# Nanobody variants against holo-[acyl-carrier-protein] synthase

The surface this nanobody covers on holo-[acyl-carrier-protein] synthase from Gammaproteobacteria is a stretch of beta strands bordered by helices and short loops, with hydrophobic and charged side chains lying close together. The binder meets it with all three of its CDR loops and part of its framework. Every structure and binding effect described here is a computed prediction, and nothing has been measured.

Target sequence: MRILGIGTDLASIPRMAGLLERHGERLARRILHPVEWPGYHSSAAPAAFLARRFAAKEAASKALGVGVGAHMRFMDVGVDHDARGRPLLVFSGRAAETAGRLGVKESHISITDDRDYALAFVILQG

Starting nanobody: EVQLVESGGGLVQAGGSLRLFCAASGFTYPSLHDAWLRQAPGKRREWVADIVGDGRTYYADSVKDRFTISRDNAKNTVSLQMNSLKPEDTAIYFCARQVAVDRGGGKSQSRAKIYWGQGTQVTVSS

Predicted starting complex, target first:
């Protein structure tokens, strides 16, 4: 298996909080994949939640080597979790088309946050 | 030996119906996400429908209200019911499955594997 791409992104939690205050659920609808809504609605820290998911999708787009748009939308990439709560990428919609075209067979993601920032790191193999 | 094998394709007149099946065998992990995609001659592979682990379904605009994706976990099959078929639906149809792979004992590392079927031909005649 070869590395097809890597991506990382750093997202500001305070900036996300400001955007969330201004735009409400409209912001979440542009960022979140369907699998992520239950976690978002139950989160005690919605701005940090959105920052982590935004960073994850930016990192995924960089790993795919595409910009957000025709080849990948934010809502087409989801973060789900295994039985131990570790994050997993889900590709649907245009992201699934792109992952298939590029021969992606495995994905890896790590997500963390501290005070003001969320960080995500993605590796795609195929 | 993990396999996805599509079946149920064939020739059908416009306005008709077909049901495709994706038989999954050899999987030791539950499905995280299953999808149908299709590829018409001379076109890129395009996404058709998703079913996620909790059973929610999503469809491309071009097939919404005509196609239904479903999953039978006991038989480990994913199905695509296609109604009101049009000549534009002519394509090779592929299923894809993403599974979480748990290595046990590990900390923040997790990965998702993507498996692709070989495809089944659907031809809609006018």
């Amino acid at each position: 298996m070869r590395i097809l791409g890597i991506g990382t992104d750093l997202a500001s939690i305070p900036r996300m909080a400001g955007l969330l205050e201004r735009h409400g659920e409209r912001l979440a609808r542009r960022i979140l994949h369907p699998v992520e809504w239950p976690g978002y609605h139950s989160s005690a820290a919605p701005a940090a939640f959105l920052a982590r998911r935004f960073a994850a999708k930016e990192a995924a787009s960089k790993a795919l080597g595409v910009g957000v748009g025709a080849h990948m939308r934010f809502m087409d990439v989801g973060v789900d979790h295994d039985a131990r709560g570790r994050p997993l990428l889900v590709f649907s919609g245009r992201a699934a088309e792109t992952a298939g075209r590029l021969g992606v067979k495995e994905s890896h993601i790590s997500i963390t946050d501290d005070r003001d920032y969320a960080l995500a790191f993605v590796i795609l193999q195929g | 030996e993990v396999q996805l094998v599509e079946s149920g394709g064939g020739l059908v007149q416009a306005g008709g119906s077909l049901r495709l099946f994706c038989a999954a065998s050899g999987f030791t992990y539950p499905s995280l996400h299953d999808a149908w995609l299709r590829q018409a001659p001379g076109k890129r592979r395009e996404w058709v429908a998703d079913i996620v682990g909790d059973g929610r379904t999503y469809y491309a605009d071009s097939v919404k209200d005509r196609f239904t994706i479903s999953r039978d976990n006991a038989k480990n099959t994913v199905s695509l019911q296609m109604n009101s078929l049009k000549p534009e639906d002519t394509a090779i149809y592929f299923c894809a499955r993403q599974v979480a792979v748990d290595r046990g004992g590990g900390k923040s590392q997790s990965r998702a594997k993507i498996y692709w079927g070989q495809g089944t031909q659907v031809t809609v005649s006018s």

Residues are numbered sequentially along each chain, without an antibody numbering scheme. Each round makes one mutation in the running best, initially the starting nanobody, and compares the two.

1. What does K113H do in CDR3? The modelled interface is about as good as before, so Lys113 stays. The lysine forms a salt bridge with target Glu106. Histidine instead hydrogen-bonds to Glu106 and the backbone of target Lys105, and rests against the target's Met1 and Lys105. Elsewhere, binder Asp102 loses its salt bridge to target Arg84. The new contacts seem to roughly offset the lost charge pairs.

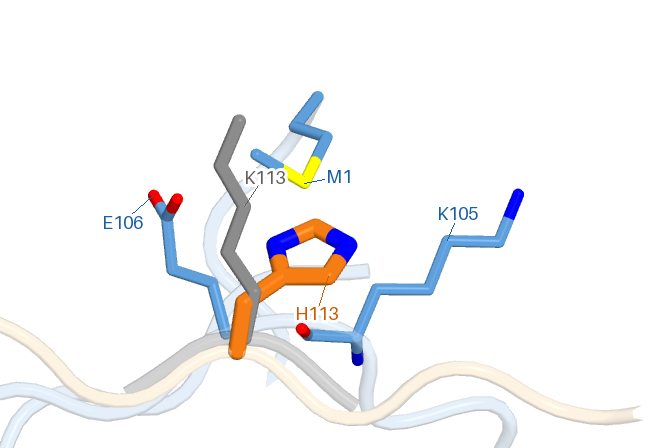
K113H, with the old side chain in gray, the new one in orange, and target Met1, Lys105 and Glu106 in blue. Dashes in these pictures mark polar contacts in a single prediction; the description keeps to bonds found in a majority of the models.

2. How does I114L, the next position in CDR3, fare? The variant is expected to be a weaker binder and is set aside. Ile114 lies against target Phe91 while its backbone hydrogen-bonds to that of target Lys105. With leucine, the binder cannot be placed reliably. The two side chains are similar in size and hydrophobicity, so isoleucine's beta branching, which favors an extended backbone, may be what matters.

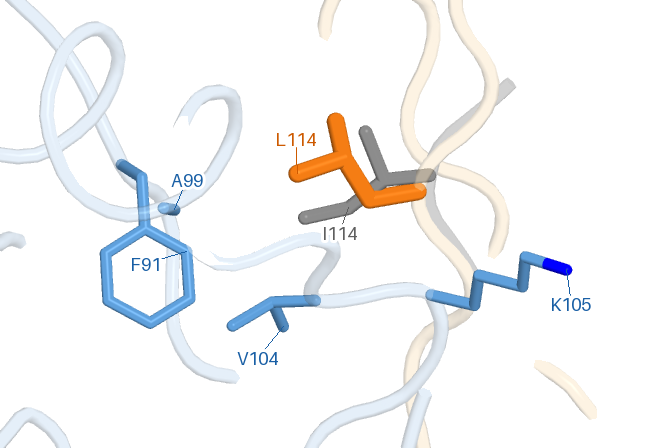
I114L beside target Phe91, Ala99, Val104 and Lys105.

3. What follows from A112Y, also in CDR3? The modelled interface deteriorates, and alanine is retained. Ala112 pairs backbone to backbone with Ser107 in a target strand. The tyrosine variant has no dependable pose, so its contacts are unknown, but a large ring may be hard to fit where the main chains run so close.

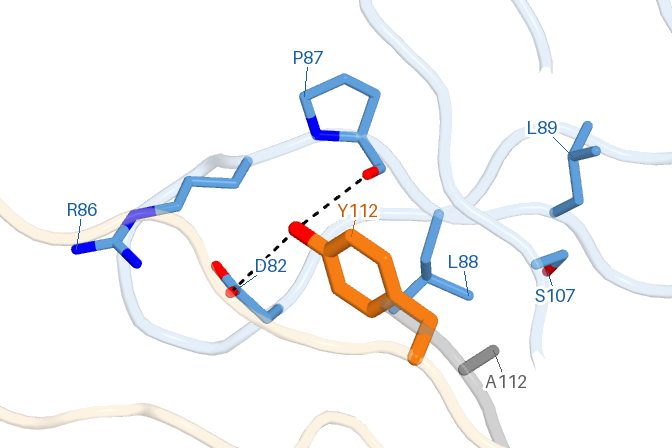
A112Y with target residues including Leu88, Leu89 and Ser107.

4. Does the CDR3 mutation S108Y change anything? Predicted binding is essentially level, and the running best stands. Serine and tyrosine alike only graze target Arg86, although binder Arg44 gains a hydrogen bond to target His71 elsewhere. The side chain at 108 appears to contribute little in this design.

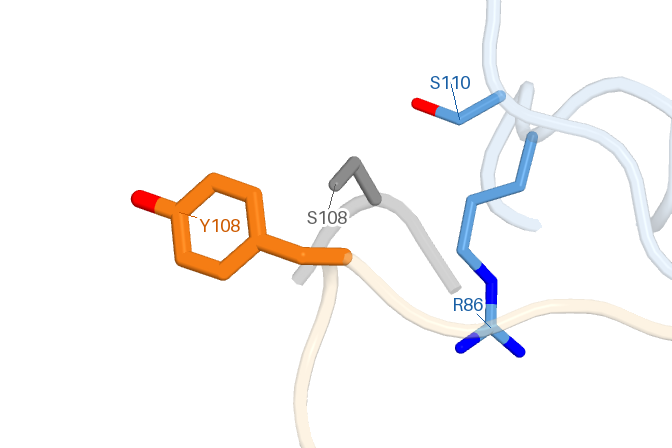
S108Y near target Arg86 and Ser110.

5. What is the effect of S110G in CDR3? The modelled interface improves greatly, and this variant becomes the running best. Binder Ser110 rests on target Arg86 and Leu88. Glycine gives up that packing and forms main-chain hydrogen bonds with the backbones of target Pro87 and Ile109. With no side chain and a wider range of backbone angles, it probably lets the loop settle close enough to pair with the target's strands.

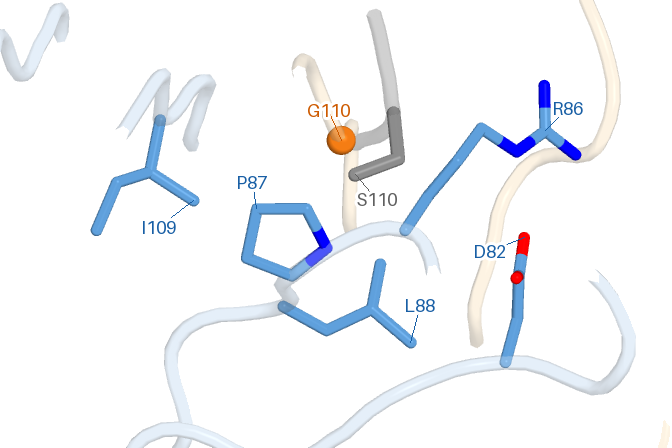
S110G among target Asp82, Arg86, Pro87, Leu88 and Ile109.

6. With Gly110 in place, how does A112N compare? It is expected to be a weaker binder, so Ala112 remains. Asparagine keeps the backbone pairing with target Ser107 and adds a hydrogen bond to the backbone of target Leu89. Binder Leu32 also gains packing against target Asp80 and Val90. These gains do not explain the decline, though fitting a larger, polar group here may cost more than its hydrogen bond returns.

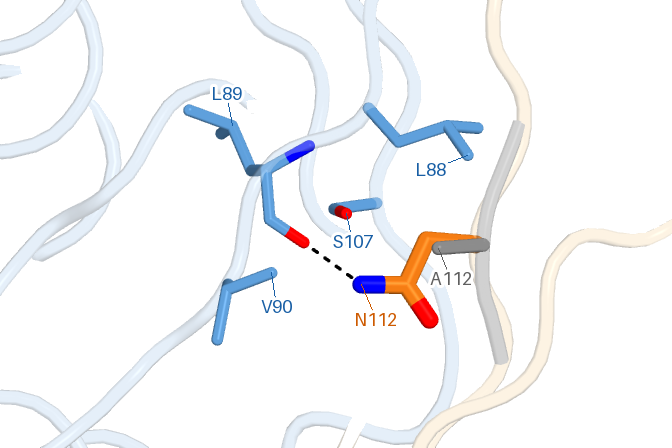
A112N alongside target Leu88, Leu89, Val90 and Ser107.

7. What happens with G110T? The modelled interface deteriorates, and glycine is kept. Threonine hydrogen-bonds to target Asp82 and Arg86 and packs against both, as well as Leu88. The backbone of binder Ser108 also picks up a bond to Arg86. However, glycine's pairing with target Pro87 and Ile109 is gone, and the new contacts apparently cannot make up for it.

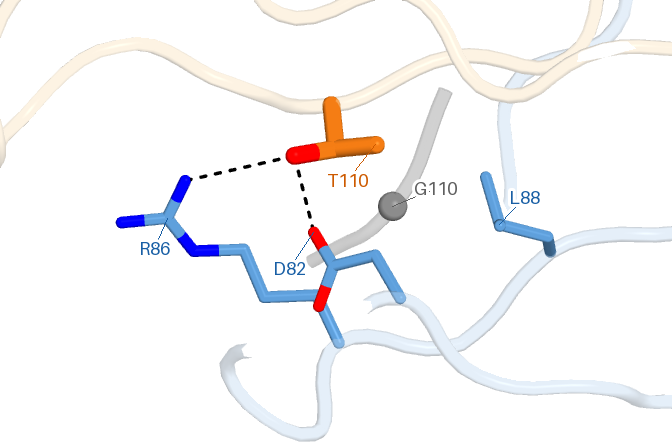
G110T with target Asp82, Arg86 and Leu88, the old binder laid onto the new pose.

8. How does G110W turn out? A much weaker binder is expected, and the mutation is dropped. Where glycine bonds to the backbones of target Pro87 and Ile109, tryptophan yields no trustworthy bound arrangement. Its bulky indole plausibly keeps CDR3 from approaching the strands.

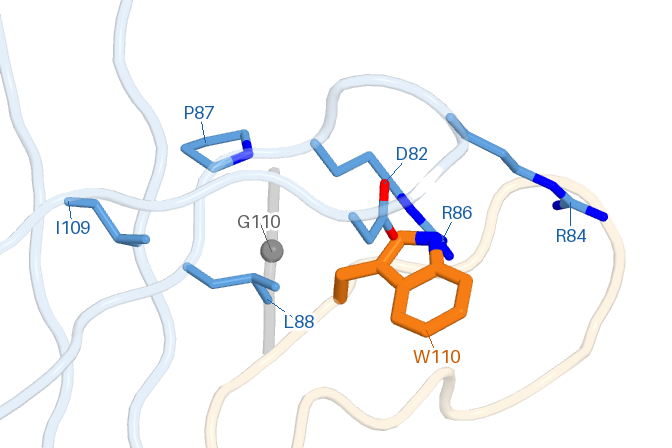
G110W laid onto the earlier design's pose, with target Asp82, Arg84, Arg86, Pro87, Leu88 and Ile109.

9. And what of G110M? The modelled interface deteriorates sharply, leaving the running best unchanged. The variant's position on the target is uncertain, so nothing can be said about what replaces glycine's backbone bonds. Methionine is flexible and unbranched, which suggests that even an adaptable side chain takes up too much room here.

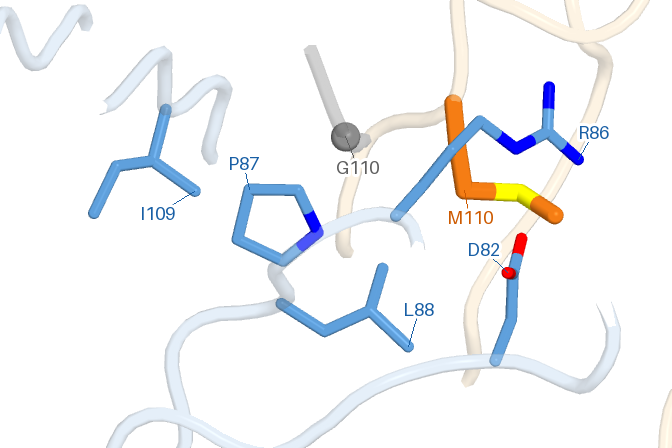
G110M laid onto the earlier design's pose, with target Asp82, Arg86, Pro87, Leu88 and Ile109.

10. What does L32Y bring to CDR1? Expected binding is about the same, and Leu32 stays. Leucine touches target Leu88, whereas tyrosine makes no consistent contact with the target. The salt bridge from binder Lys113 to target Glu106 also disappears. Neither interaction seems decisive in this design.

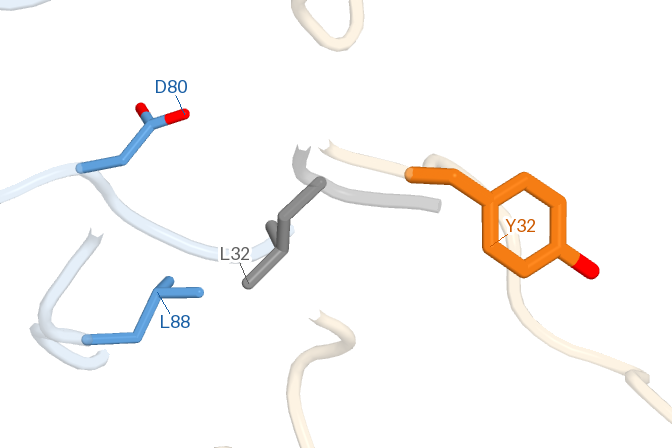
L32Y near target Asp80 and Leu88.

11. Where does R111S, in CDR3, leave the design? It is expected to be a much stronger binder and takes over as the running best, carrying Gly110 with it. Arg111 forms a salt bridge with target Glu106 and leans on target His108. Serine stays against His108 and adds a hydrogen bond to it, while both binder positions 111 and 113 lose their salt bridges to Glu106. A short polar side chain may suit this closely paired segment better than a long, flexible one that is costly to hold still.

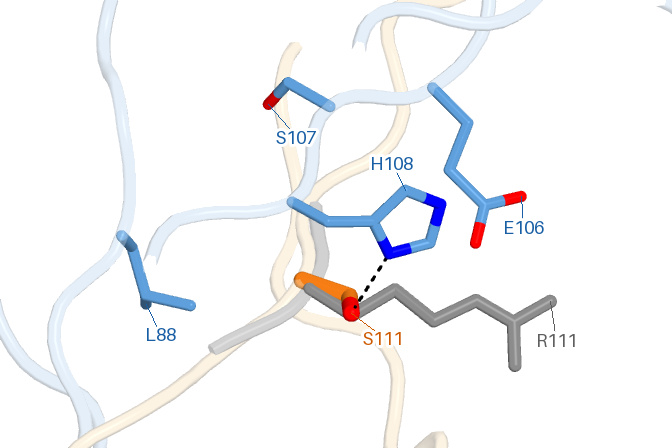
R111S with target Leu88, Glu106, Ser107 and His108.

12. How does A112H do on this background? The modelled interface deteriorates, so alanine stays again. Histidine preserves the backbone pairing with target Ser107, adds hydrogen bonds to Ser107 and the backbone of target Leu89, and packs against Leu89 and Phe91. The contacts alone do not account for the result. Tyrosine, asparagine and histidine are all larger than alanine, making size the likeliest shared problem.

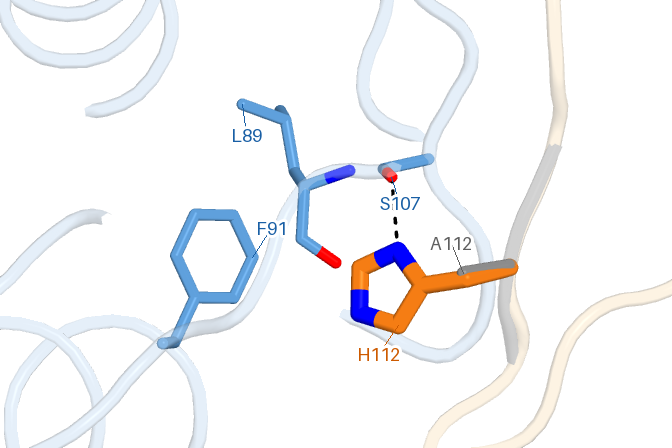
A112H beside target Leu89, Phe91 and Ser107.

13. What comes of G110L? This variant is expected to be a far weaker binder and is not kept. Leucine lies against target Asp82, Arg86 and Leu88, but the backbone bonds to Pro87 and Ile109 vanish. Hydrogen bonds are also lost from binder Ser108 to target Ile111, binder Gly104 to target Arg86, and binder His33 to target Ser92. New ones link binder Gly106 to target Arg84 and binder Ser111 to target Glu106. The pattern suggests that a side chain at 110 pushes a whole stretch of CDR3 out of place.

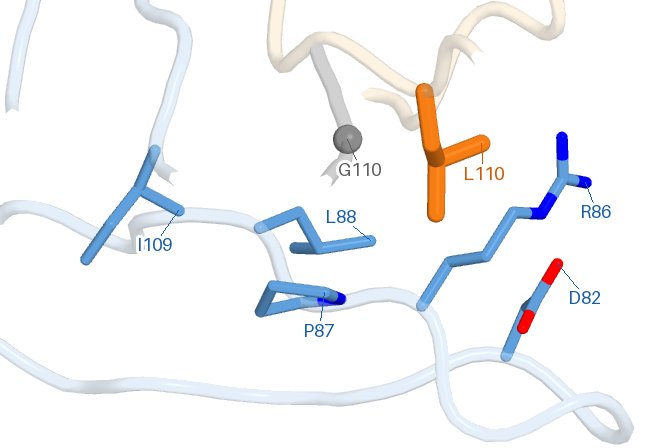
G110L among target Asp82, Arg86, Pro87, Leu88 and Ile109.

14. What is the result of V101R, earlier in CDR3? Predicted binding weakens, and valine is retained. Both residues only brush target Glu106, so arginine's charge finds no salt bridge there, and binder Lys113 loses its packing on that glutamate. These small changes leave the cause unclear.

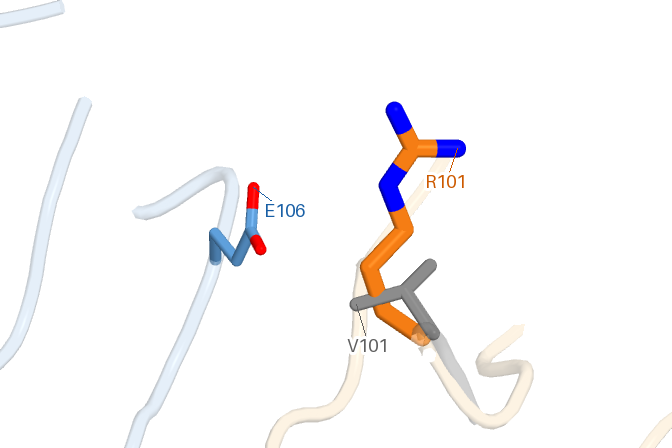
V101R near target Glu106.

15. How does the design respond to R56S in CDR2? The modelled interface improves, and the mutation joins the running best. Arg56 hydrogen-bonds to the backbone of target Pro34, while serine has no lasting contact with the target. Elsewhere, binder Asp50 gains packing on target Ser92 and a hydrogen bond to the backbone of Gly93. Binder Leu32 reaches target Asp80, and binder Leu37 loses contact with target Ala96. The benefit may be indirect, with the shorter side chain letting neighboring parts of the binder settle.

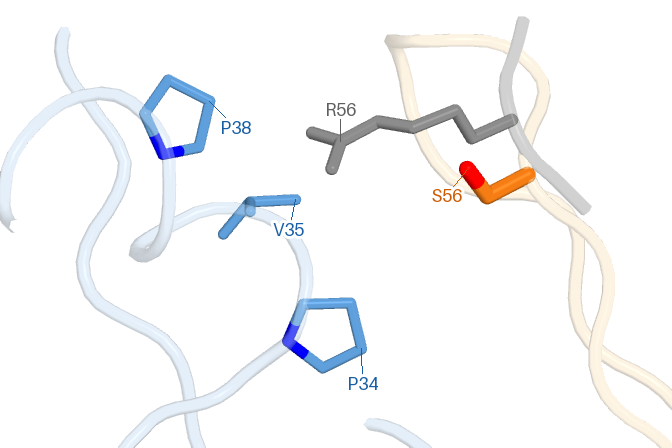
R56S near target Pro34, Val35 and Pro38.

The best design overall is S110G/R111S/R56S. It is expected to be a far stronger binder than the starting nanobody, and its interface is predicted with confidence.

Final sequence: EVQLVESGGGLVQAGGSLRLFCAASGFTYPSLHDAWLRQAPGKRREWVADIVGDGSTYYADSVKDRFTISRDNAKNTVSLQMNSLKPEDTAIYFCARQVAVDRGGGKSQGSAKIYWGQGTQVTVSS

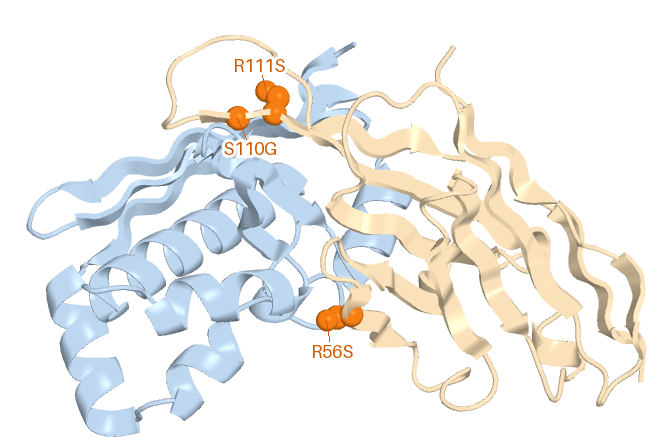
The whole final complex, with the target in pale blue, the binder in pale orange and the side chains that differ from the start as orange spheres.

Against this target, the predictions favor a CDR3 that pairs its backbone with the exposed strands. Binder Ser108 bonds to target Ile111, Gly110 to target Pro87 and Ile109, Ala112 to target Ser107, and Ile114 to target Lys105. The preferred residues are glycine at 110, a small polar serine at 111 facing target His108, alanine at 112, and isoleucine over leucine at 114.

Other contacts surround this segment in the final model, though most are not tested by mutation. Binder Asp102 and Arg103 form salt bridges with target Arg86 and Glu106, respectively, and the binder's nonpolar Leu32 and Ala100 cover target Leu88. Binder His33 and Asp50 hydrogen-bond to the target loop at Ser92 and Gly93, while framework Leu37, Trp47 and Trp116 lie along the adjoining helix. In CDR2, Val52 and Tyr58 meet target Val35 and Pro34, and serine is favored over arginine at 56.

The predictions argue against any of the side chains tried at binder position 110, larger residues at 112, and arginine at 56, 101 or 111. They favor preserving the close backbone fit of CDR3, even when a larger side chain offers extra contacts.